Engineer: The target is phosphoribosylpyrophosphate synthetase from Bacteroidota, possibly just one domain of it: MQYEIPSTDADMKTLSSCINKLASDGYTEQFQISEDGLLSSGKGKNYRPEQVHVVNFFRFEGSSDPDDNSILYAIETDGGEKGTLTDAYGTYADPRVGKFMKEVEDISKKK

The starting binder is a nanobody: DVQLVESGGGLVQPGGSLRLSCAASESILGGRMWAWYRQGPGEQRELVAVIMSKKNQEYADSVKGRFTISRDNAKNMVYLLMSNLRPEDTAVYYCNRLAYGPWGQGTQVTVSS

Folding the sequences together gives this model.
Amino acid sequence: MQYEIPSTDADMKTLSSCINKLASDGYTEQFQISEDGLLSSGKGKNYRPEQVHVVNFFRFEGSSDPDDNSILYAIETDGGEKGTLTDAYGTYADPRVGKFMKEVEDISKKK
Amino acid sequence: DVQLVESGGGLVQPGGSLRLSCAASESILGGRMWAWYRQGPGEQRELVAVIMSKKNQEYADSVKGRFTISRDNAKNMVYLLMSNLRPEDTAVYYCNRLAYGPWGQGTQVTVSS
Repeated sequence: MQYEIPSTDADMKTLSSCINKLASDGYTEQFQISEDGLLSSGKGKNYRPEQVHVVNFFRFEGSSDPDDNSILYAIETDGGEKGTLTDAYGTYADPRVGKFMKEVEDISKKK
Repeated sequence: DVQLVESGGGLVQPGGSLRLSCAASESILGGRMWAWYRQGPGEQRELVAVIMSKKNQEYADSVKGRFTISRDNAKNMVYLLMSNLRPEDTAVYYCNRLAYGPWGQGTQVTVSS
């Protein structure tokens, strides 16, 4: 007697539903980029790119306007934190986030 | 550096309403995504609502139908209208860009009878 709903794109259809799903899987930190690296709100700690492991990422197409496109990174750090980082995707992506992410070597995508 | 000033918090009874405001030191017109977060006592910070450059909106399930994010580009402001407040909405609320910090001081919302 198990009621498992198969994983579907419906749970990952929007930015907010994907964040909520990831939080239920333990990715509860809200990361941001600061002058000193990837900043966690929980520990107040900055991580350098080599300490950052992107274990999945998700792109979201807004309406037909590319200005509303976004990307969500699921991240694990060497300090044992799990969380997410969100940015605009494409032309309007934050250049500071892009610069940091170019230096992250451990980037994966799960099917 | 972007500076953000959150205001509008306070003590409110369950079922009540509040409107939070976020004044930004740089223009919000440039296609930026803006968000409200909250952090309750002893809890991790939670993303509550997002508004995109074309005013598309997304909400955490815990607040859908009760909270509304909006932006006024002419006034360089982001807002959170909170309705039908519950004790579990008690938190410090922060406005921010999604990807870039650091965090501001936030504004305290306390829902108590």

How does it sit on the target?

Analyst: All structures and binding outcomes here are computed predictions, not measurements. Numbering is sequential along each chain, without an antibody scheme.

The binder's CDR2 gathers around target Asp68, while its Glu58 hydrogen-bonds to the backbone of target Leu15 and Ser16, in a helix. CDR1's Met33 rests against target Ser70, Asp87 and Ala88. CDR3 makes backbone hydrogen bonds with target Ile33, and its Arg97 forms a salt bridge with target Asp94. Framework residues meet target Thr28, Gln30 and Gln32.

Engineer: If Met33→Glu + Leu98→Val + Ala99→Ile goes into the binder, is the complex more or less stable?

Analyst: Much less stable, by prediction. Originally, binder Met33 and Ala99 both touch target Asp87, and Leu98 meets target Thr86. The candidate has no reliable pose, so its contacts are unknown, but glutamate beside Asp87 could bring like charges together.

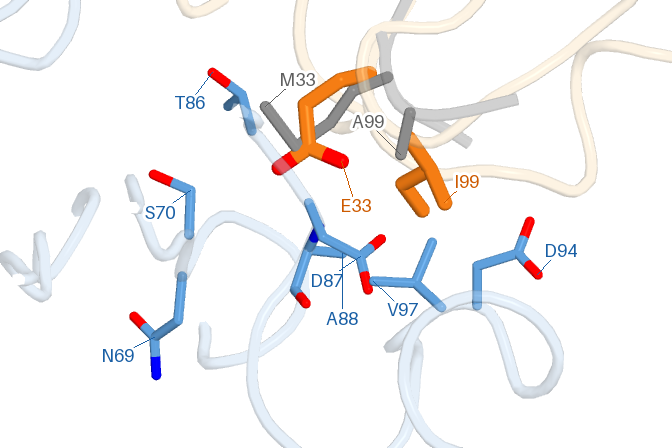
Ala99→Ile and Met33→Glu overlaid on the earlier pose near target Ser70 and Asp87, with old side chains gray, new ones orange and target residues blue. These views use one predicted model apiece and draw its polar contacts as dashes; some don't hold up in repeat predictions, and the text doesn't count them.

Engineer: So if I introduce Asn56→Pro + Tyr59→Leu + Tyr100→Lys, does binding go down?

Analyst: Yes, predicted binding drops sharply. The original residues hydrogen-bond to target Asp68, Ser16 and Gln32, respectively, and their replacements cannot be placed with confidence. Proline restricts the backbone and may distort CDR2, though its effect is not isolated.

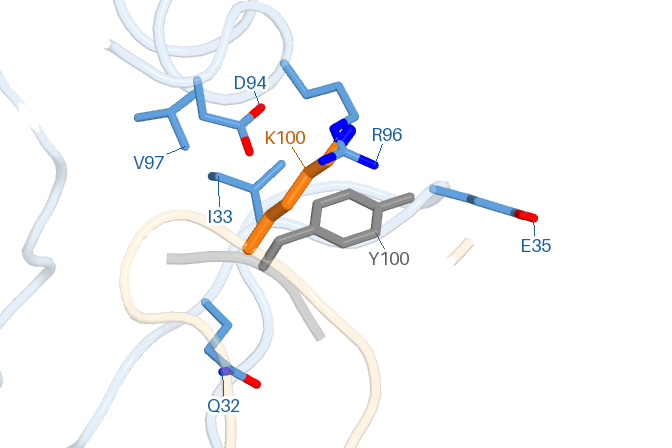
Tyr100→Lys overlaid on the earlier pose near target Gln32, Ile33 and Arg96.

Engineer: Is the Ser53→Asn + Glu58→His candidate going to bind worse?

Analyst: Yes, it is predicted to bind worse. Binder Ser53 normally hydrogen-bonds to target Asp68, and Glu58 to the target helix. The new arrangement is uncertain, but histidine may be a poor substitute for a carboxylate accepting backbone hydrogen bonds.

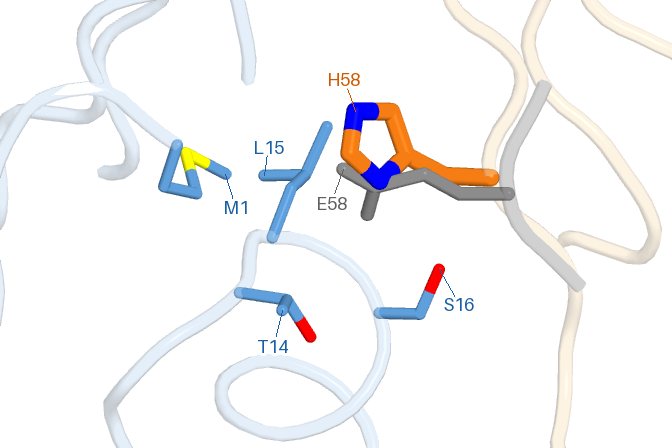
Glu58→His beside target Thr14, Leu15 and Ser16.

Engineer: Which better describes Asn56→Leu + Leu98→Phe + Ala99→Pro: stronger than the working design, or weaker?

Analyst: Far weaker, as modelled. No dependable pose emerges. Binder Ala99 shares a backbone hydrogen bond with target Ile33, which proline could disrupt. The larger ring near target Thr86, or leucine near charged target Asp68, might also contribute.

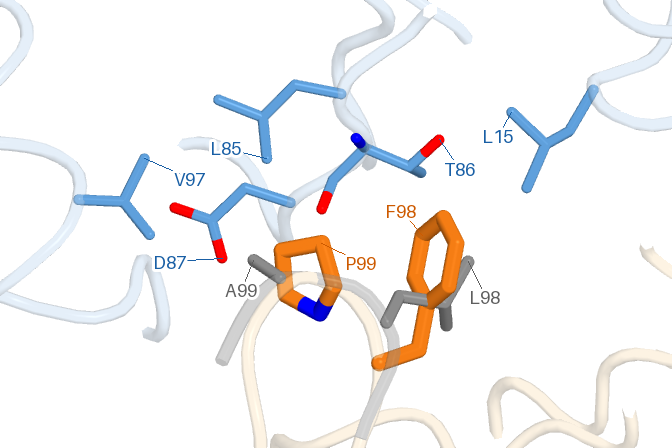
Ala99→Pro and Leu98→Phe overlaid on the earlier pose near target Thr86 and Asp87.

Engineer: Is Glu58→Ile + Gly101→Val a stronger binder than the working design?

Analyst: No, it is expected to be much weaker. Isoleucine cannot reproduce the hydrogen bonds of binder Glu58's side chain, and valine may strain the backbone where Gly101 pairs with target Ile33. Both are inferences, since the candidate's placement is unresolved.

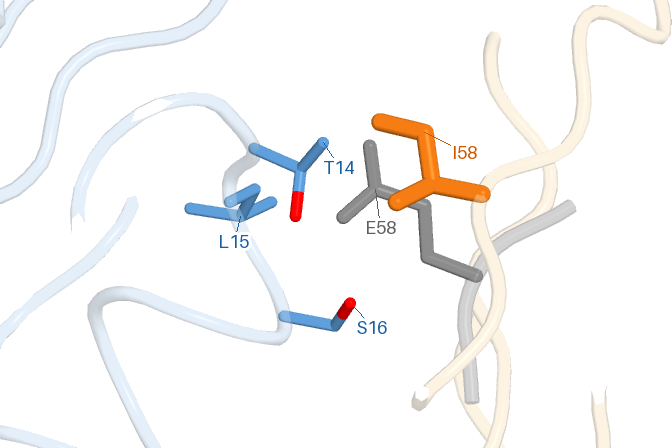
Glu58→Ile near target Thr14, Leu15 and Ser16.

Engineer: With Glu58→Met + Asn96→Tyr, would the complex be more or less stable?

Analyst: Less stable, in the prediction. Binder Asn96 only grazes target Gln32, whereas Glu58 bonds to the helix. Methionine keeps the reach but loses the carboxylate, a plausible cost, although there is no trustworthy pose to inspect.

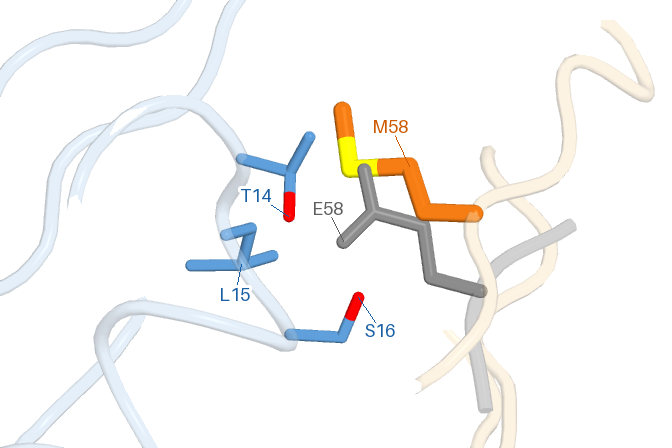
Glu58→Met with target Thr14, Leu15 and Ser16.

Engineer: If I introduce Glu58→Thr + Ala99→Gln, does binding go down?

Analyst: Yes, computed binding drops. Threonine's neutral hydroxyl may serve the target helix less well than an acid. Glutamine adds length near target Asp87, but what it touches remains unclear.

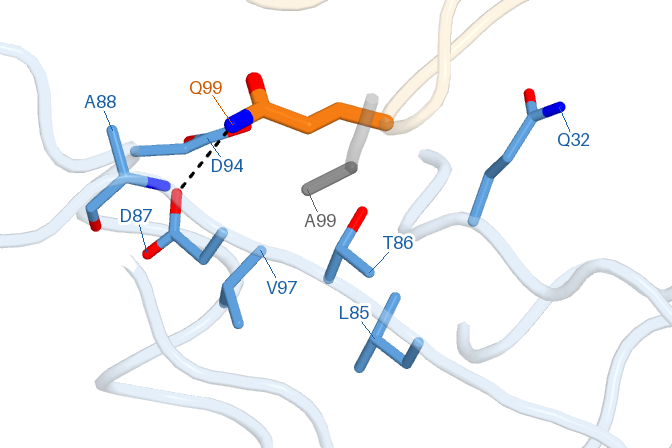
Ala99→Gln near target Thr86, Asp87 and Asp94.

Engineer: Is Glu58→Arg + Arg97→Leu + Pro102→Phe going to bind worse?

Analyst: Yes, far worse by prediction. It reverses the charge facing the helix and removes the binder's salt-bridge partner for target Asp94; binder Pro102 has no consistent contact to lose. Either charge change could matter, and no convincing pose distinguishes them.

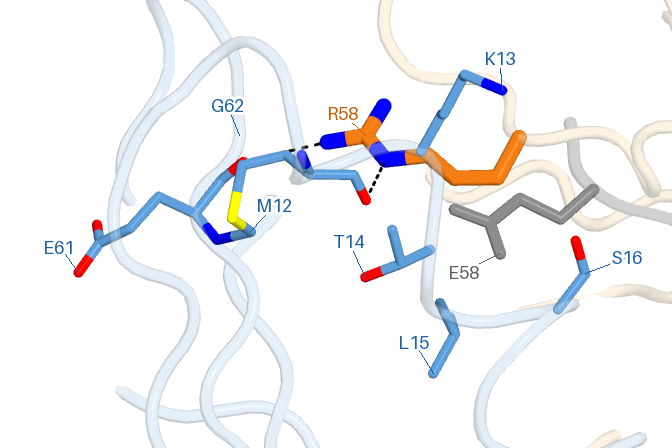
Glu58→Arg near target Lys13, Thr14, Leu15 and Ser16.

Engineer: Is Ser53→Gln + Asn56→Pro + Glu58→Lys better described as stronger or weaker?

Analyst: A much weaker binder, as computed. This alters two hydrogen-bond partners of target Asp68 and puts a positive charge by the helix. Its position is uncertain, but it may disturb both CDR2 attachments at once.

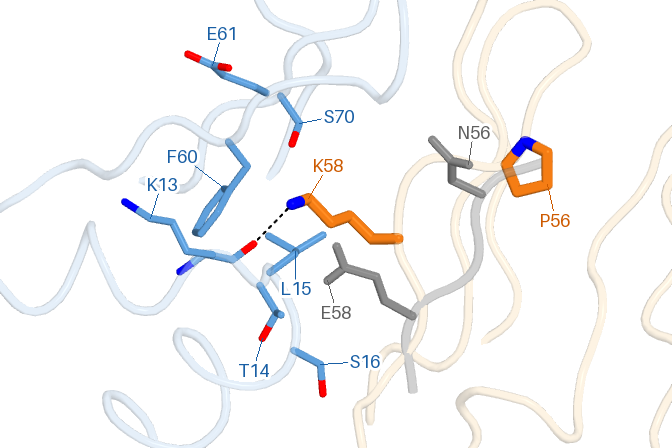
Glu58→Lys and Asn56→Pro with target Leu15, Ser16 and Ser70.

Engineer: Is Gly30→Phe + Ala99→Ile stronger than the working design?

Analyst: No, predicted binding is about equivalent. Binder position 30 makes no lasting contact either way. Ile99 still touches target Asp87 but loses the backbone bond to target Ile33, while binder Met33 gains contact with target Thr86. These may offset each other. Neither substitution is kept.

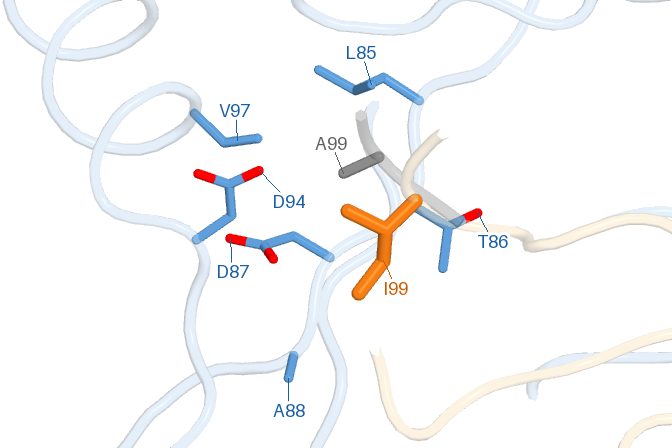
Ala99→Ile beside target Thr86, Asp87 and Ala88.

Engineer: If Met52→Gly + Glu58→Asp goes in, is the complex more or less stable?

Analyst: Far less stable, according to the prediction. Glycine removes the side chain lying against target Asp68 and may loosen CDR2, while aspartate retains the charge facing the helix. Without a reliable pose or separate substitutions, neither can be assigned the loss.

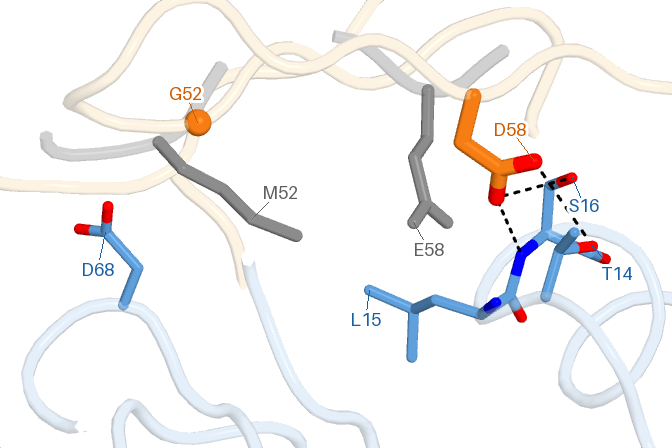
Glu58→Asp and Met52→Gly with target Leu15, Ser16 and Asp68.

Engineer: So with Lys54→Ser + Tyr100→Ser, does binding go down?

Analyst: No, modelled binding holds about steady. Binder Ser54 loses lysine's salt bridge to target Asp65, but still touches it and hydrogen-bonds to target Asp68. Ser100 only brushes target Ile33 and Arg96, where tyrosine packs. Neither original side chain seems essential, and the starting sequence remains the working design.

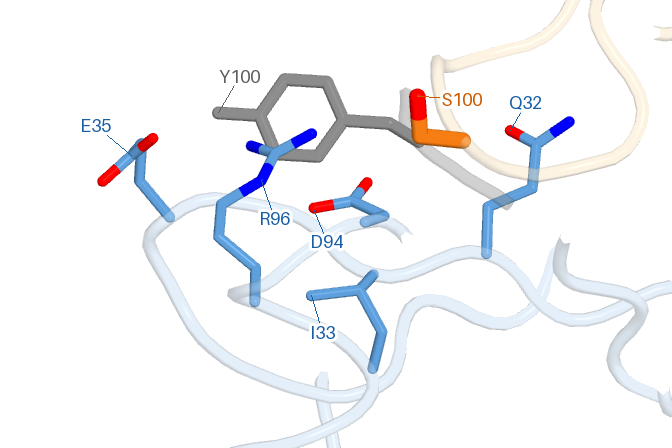
Tyr100→Ser near target Gln32, Ile33 and Arg96.

Engineer: Is Glu58→Pro + Tyr100→Phe going to bind worse?

Analyst: Yes, it is predicted to be much worse. Phenylalanine keeps the ring that meets target Ile33 and Arg96, whereas proline removes the helix-binding acid and constrains the backbone. Proline seems the likelier cause, though the new contacts are unknown.

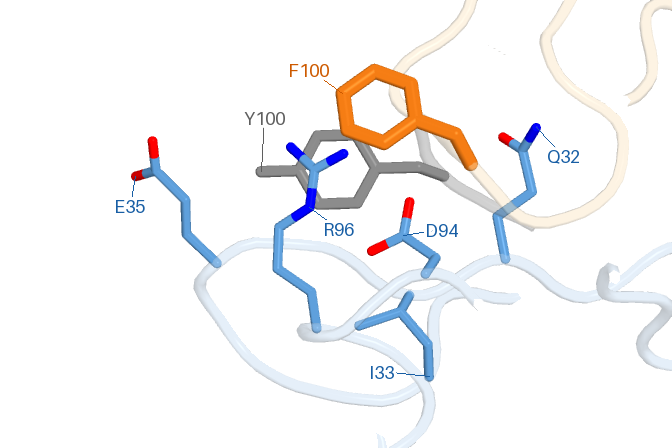
Tyr100→Phe overlaid on the earlier pose near target Ile33 and Arg96.

Engineer: Which describes Met33→Arg + Asn96→Tyr + Leu98→Arg: a stronger binder or a weaker one?

Analyst: A far weaker one, in the model. Binder Met33 and Leu98 supply nonpolar packing against the target strand from Thr86 to Ala88. Two arginines may be hard to bury there despite target Asp87, but no settled pose confirms this.

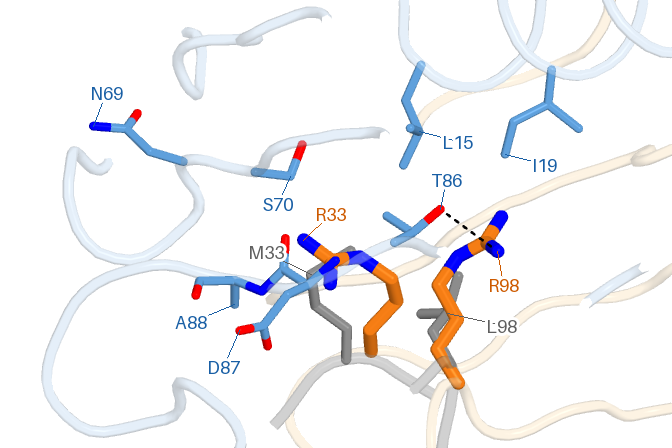
Met33→Arg and Leu98→Arg near target Ser70, Thr86 and Asp87.

Engineer: Is Met33→Phe + Ala99→Asn stronger than the working design?

Analyst: Yes, it is predicted to be stronger, and becomes the working design. Binder Phe33 lies against target Ser70 and Ala88. Asn99 trades the backbone bond with target Ile33 for one with Gln30, touches target Leu85 and Thr86, and hydrogen-bonds to the latter's backbone. Binder Gln44 also gains contact with target Ala23. A flat ring and a hydrogen-bonding amide may both suit these strands, though their contributions cannot be separated.

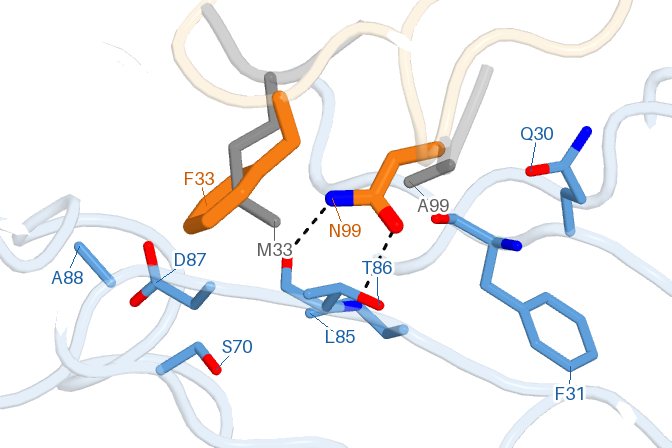
Ala99→Asn and Met33→Phe near target Gln30, Ser70 and Thr86, with the old binder overlaid on the new pose.

Engineer: If Arg32→Thr + Asn99→Trp goes into that design, is the complex more or less stable?

Analyst: Less stable, as computed, so both are dropped. Binder Arg32 touches target Tyr92 and bonds to its backbone; threonine makes no steady contact. Trp99 covers target Thr86 through Ala88 but lacks asparagine's hydrogen bonds. Elsewhere, binder Gln44 gains target Thr28 and Lys54 loses target Asp67. The new packing apparently cannot repay the lost bonds.

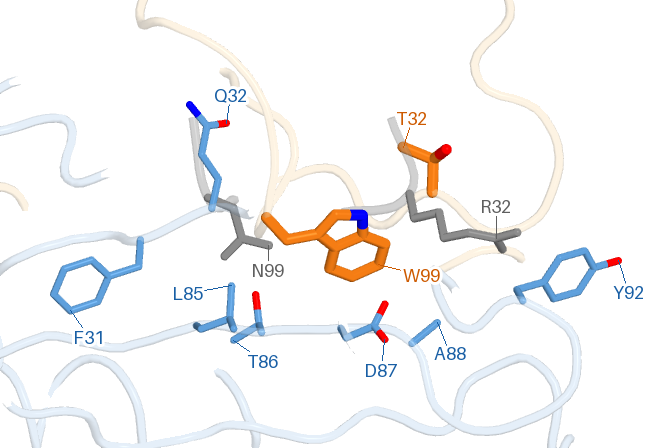
Asn99→Trp and Arg32→Thr with target Thr86, Asp87 and Tyr92.

Engineer: If I introduce Asn56→Gly + Glu58→Asp, does binding go down?

Analyst: No, predicted binding goes up, and both carry forward. Binder Gly56 gives up side-chain bonds to target Ser63 and Asp68 but retains the backbone bond to Asp68. Asp58 keeps both bonds to the helix backbone and adds one to target Ser16. Binder Met52 reaches target Leu15, and Lys54 swaps packing for a salt bridge with target Asp65. Since aspartate works here, its earlier result probably reflects the accompanying Met52→Gly or the different background.

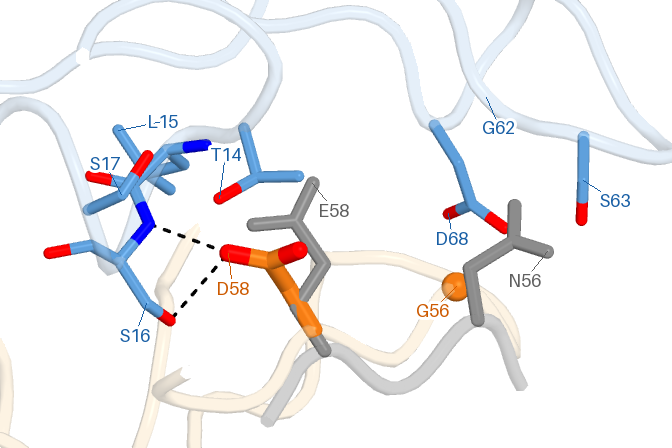
Glu58→Asp and Asn56→Gly with target Leu15, Ser16, Ser63 and Asp68.

Engineer: Is Ser53→Arg + Lys55→Gly + Leu98→Ile going to bind worse?

Analyst: No, it is expected to bind better, and all three are kept. Binder Arg53 maintains contact with target Tyr92 and adds a backbone bond to target Asp68. Gly55 retains its own backbone bond there, and Ile98 still meets target Thr86.

Binder Arg32 gains a bond to target Tyr92's backbone and contact with Asp94, while Lys54 reverts from salt bridge to packing at target Asp65. Binder Met52 and Asn99 lose target Leu15 and Leu85, respectively. The loop may fit Asp68 better, but these mixed changes give no single explanation.

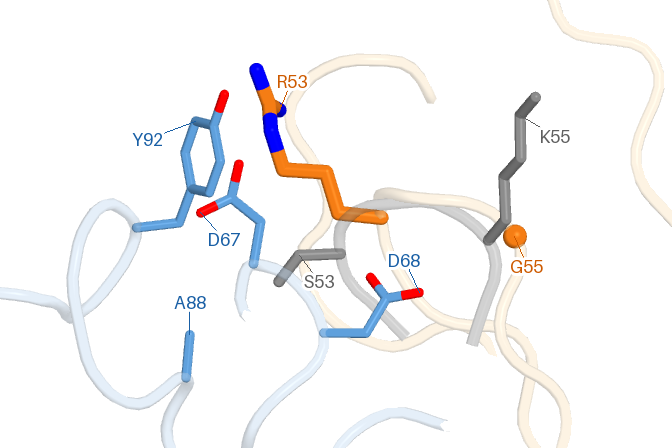
Ser53→Arg and Lys55→Gly near target Asp67, Asp68 and Tyr92.

Engineer: Which design is best overall?

Analyst: That candidate, predicted to bind far better than the start. It carries Met33→Phe + Ser53→Arg + Lys55→Gly + Asn56→Gly + Glu58→Asp + Leu98→Ile + Ala99→Asn, and its interface is modelled with confidence.

Its sequence is: DVQLVESGGGLVQPGGSLRLSCAASESILGGRFWAWYRQGPGEQRELVAVIMRKGGQDYADSVKGRFTISRDNAKNMVYLLMSNLRPEDTAVYYCNRINYGPWGQGTQVTVSS

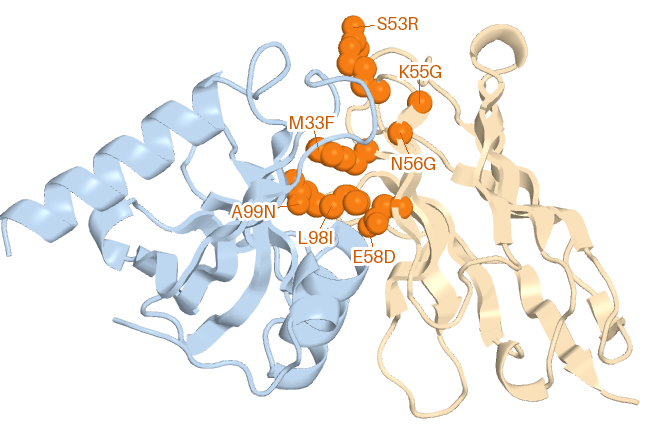
The whole final complex, with the target pale blue, the binder pale orange and side chains that differ from the start as orange spheres.

Engineer: What does this target want from a binder?

Analyst: The predictions favor an acid at binder position 58, accepting hydrogen bonds from target Leu15 and Ser16; every candidate lacking it fares worse. They also favor a CDR2 whose backbone grips target Asp68 from positions 53 through 56, with glycines at 55 and 56, Met52 packed alongside, and arginines at 32 and 53 reaching target Tyr92.

Against the target's strands, they favor phenylalanine at binder position 33, an aliphatic residue such as isoleucine at 98, and asparagine at 99 to bond with target Thr86's backbone. Binder side chains at 54 and 100 appear more forgiving.

Because substitutions always come in groups, these preferences are inferences. The predictions argue against charges at 33 and 98, stripping the side chain from 52, and proline at 56, 58 or 99.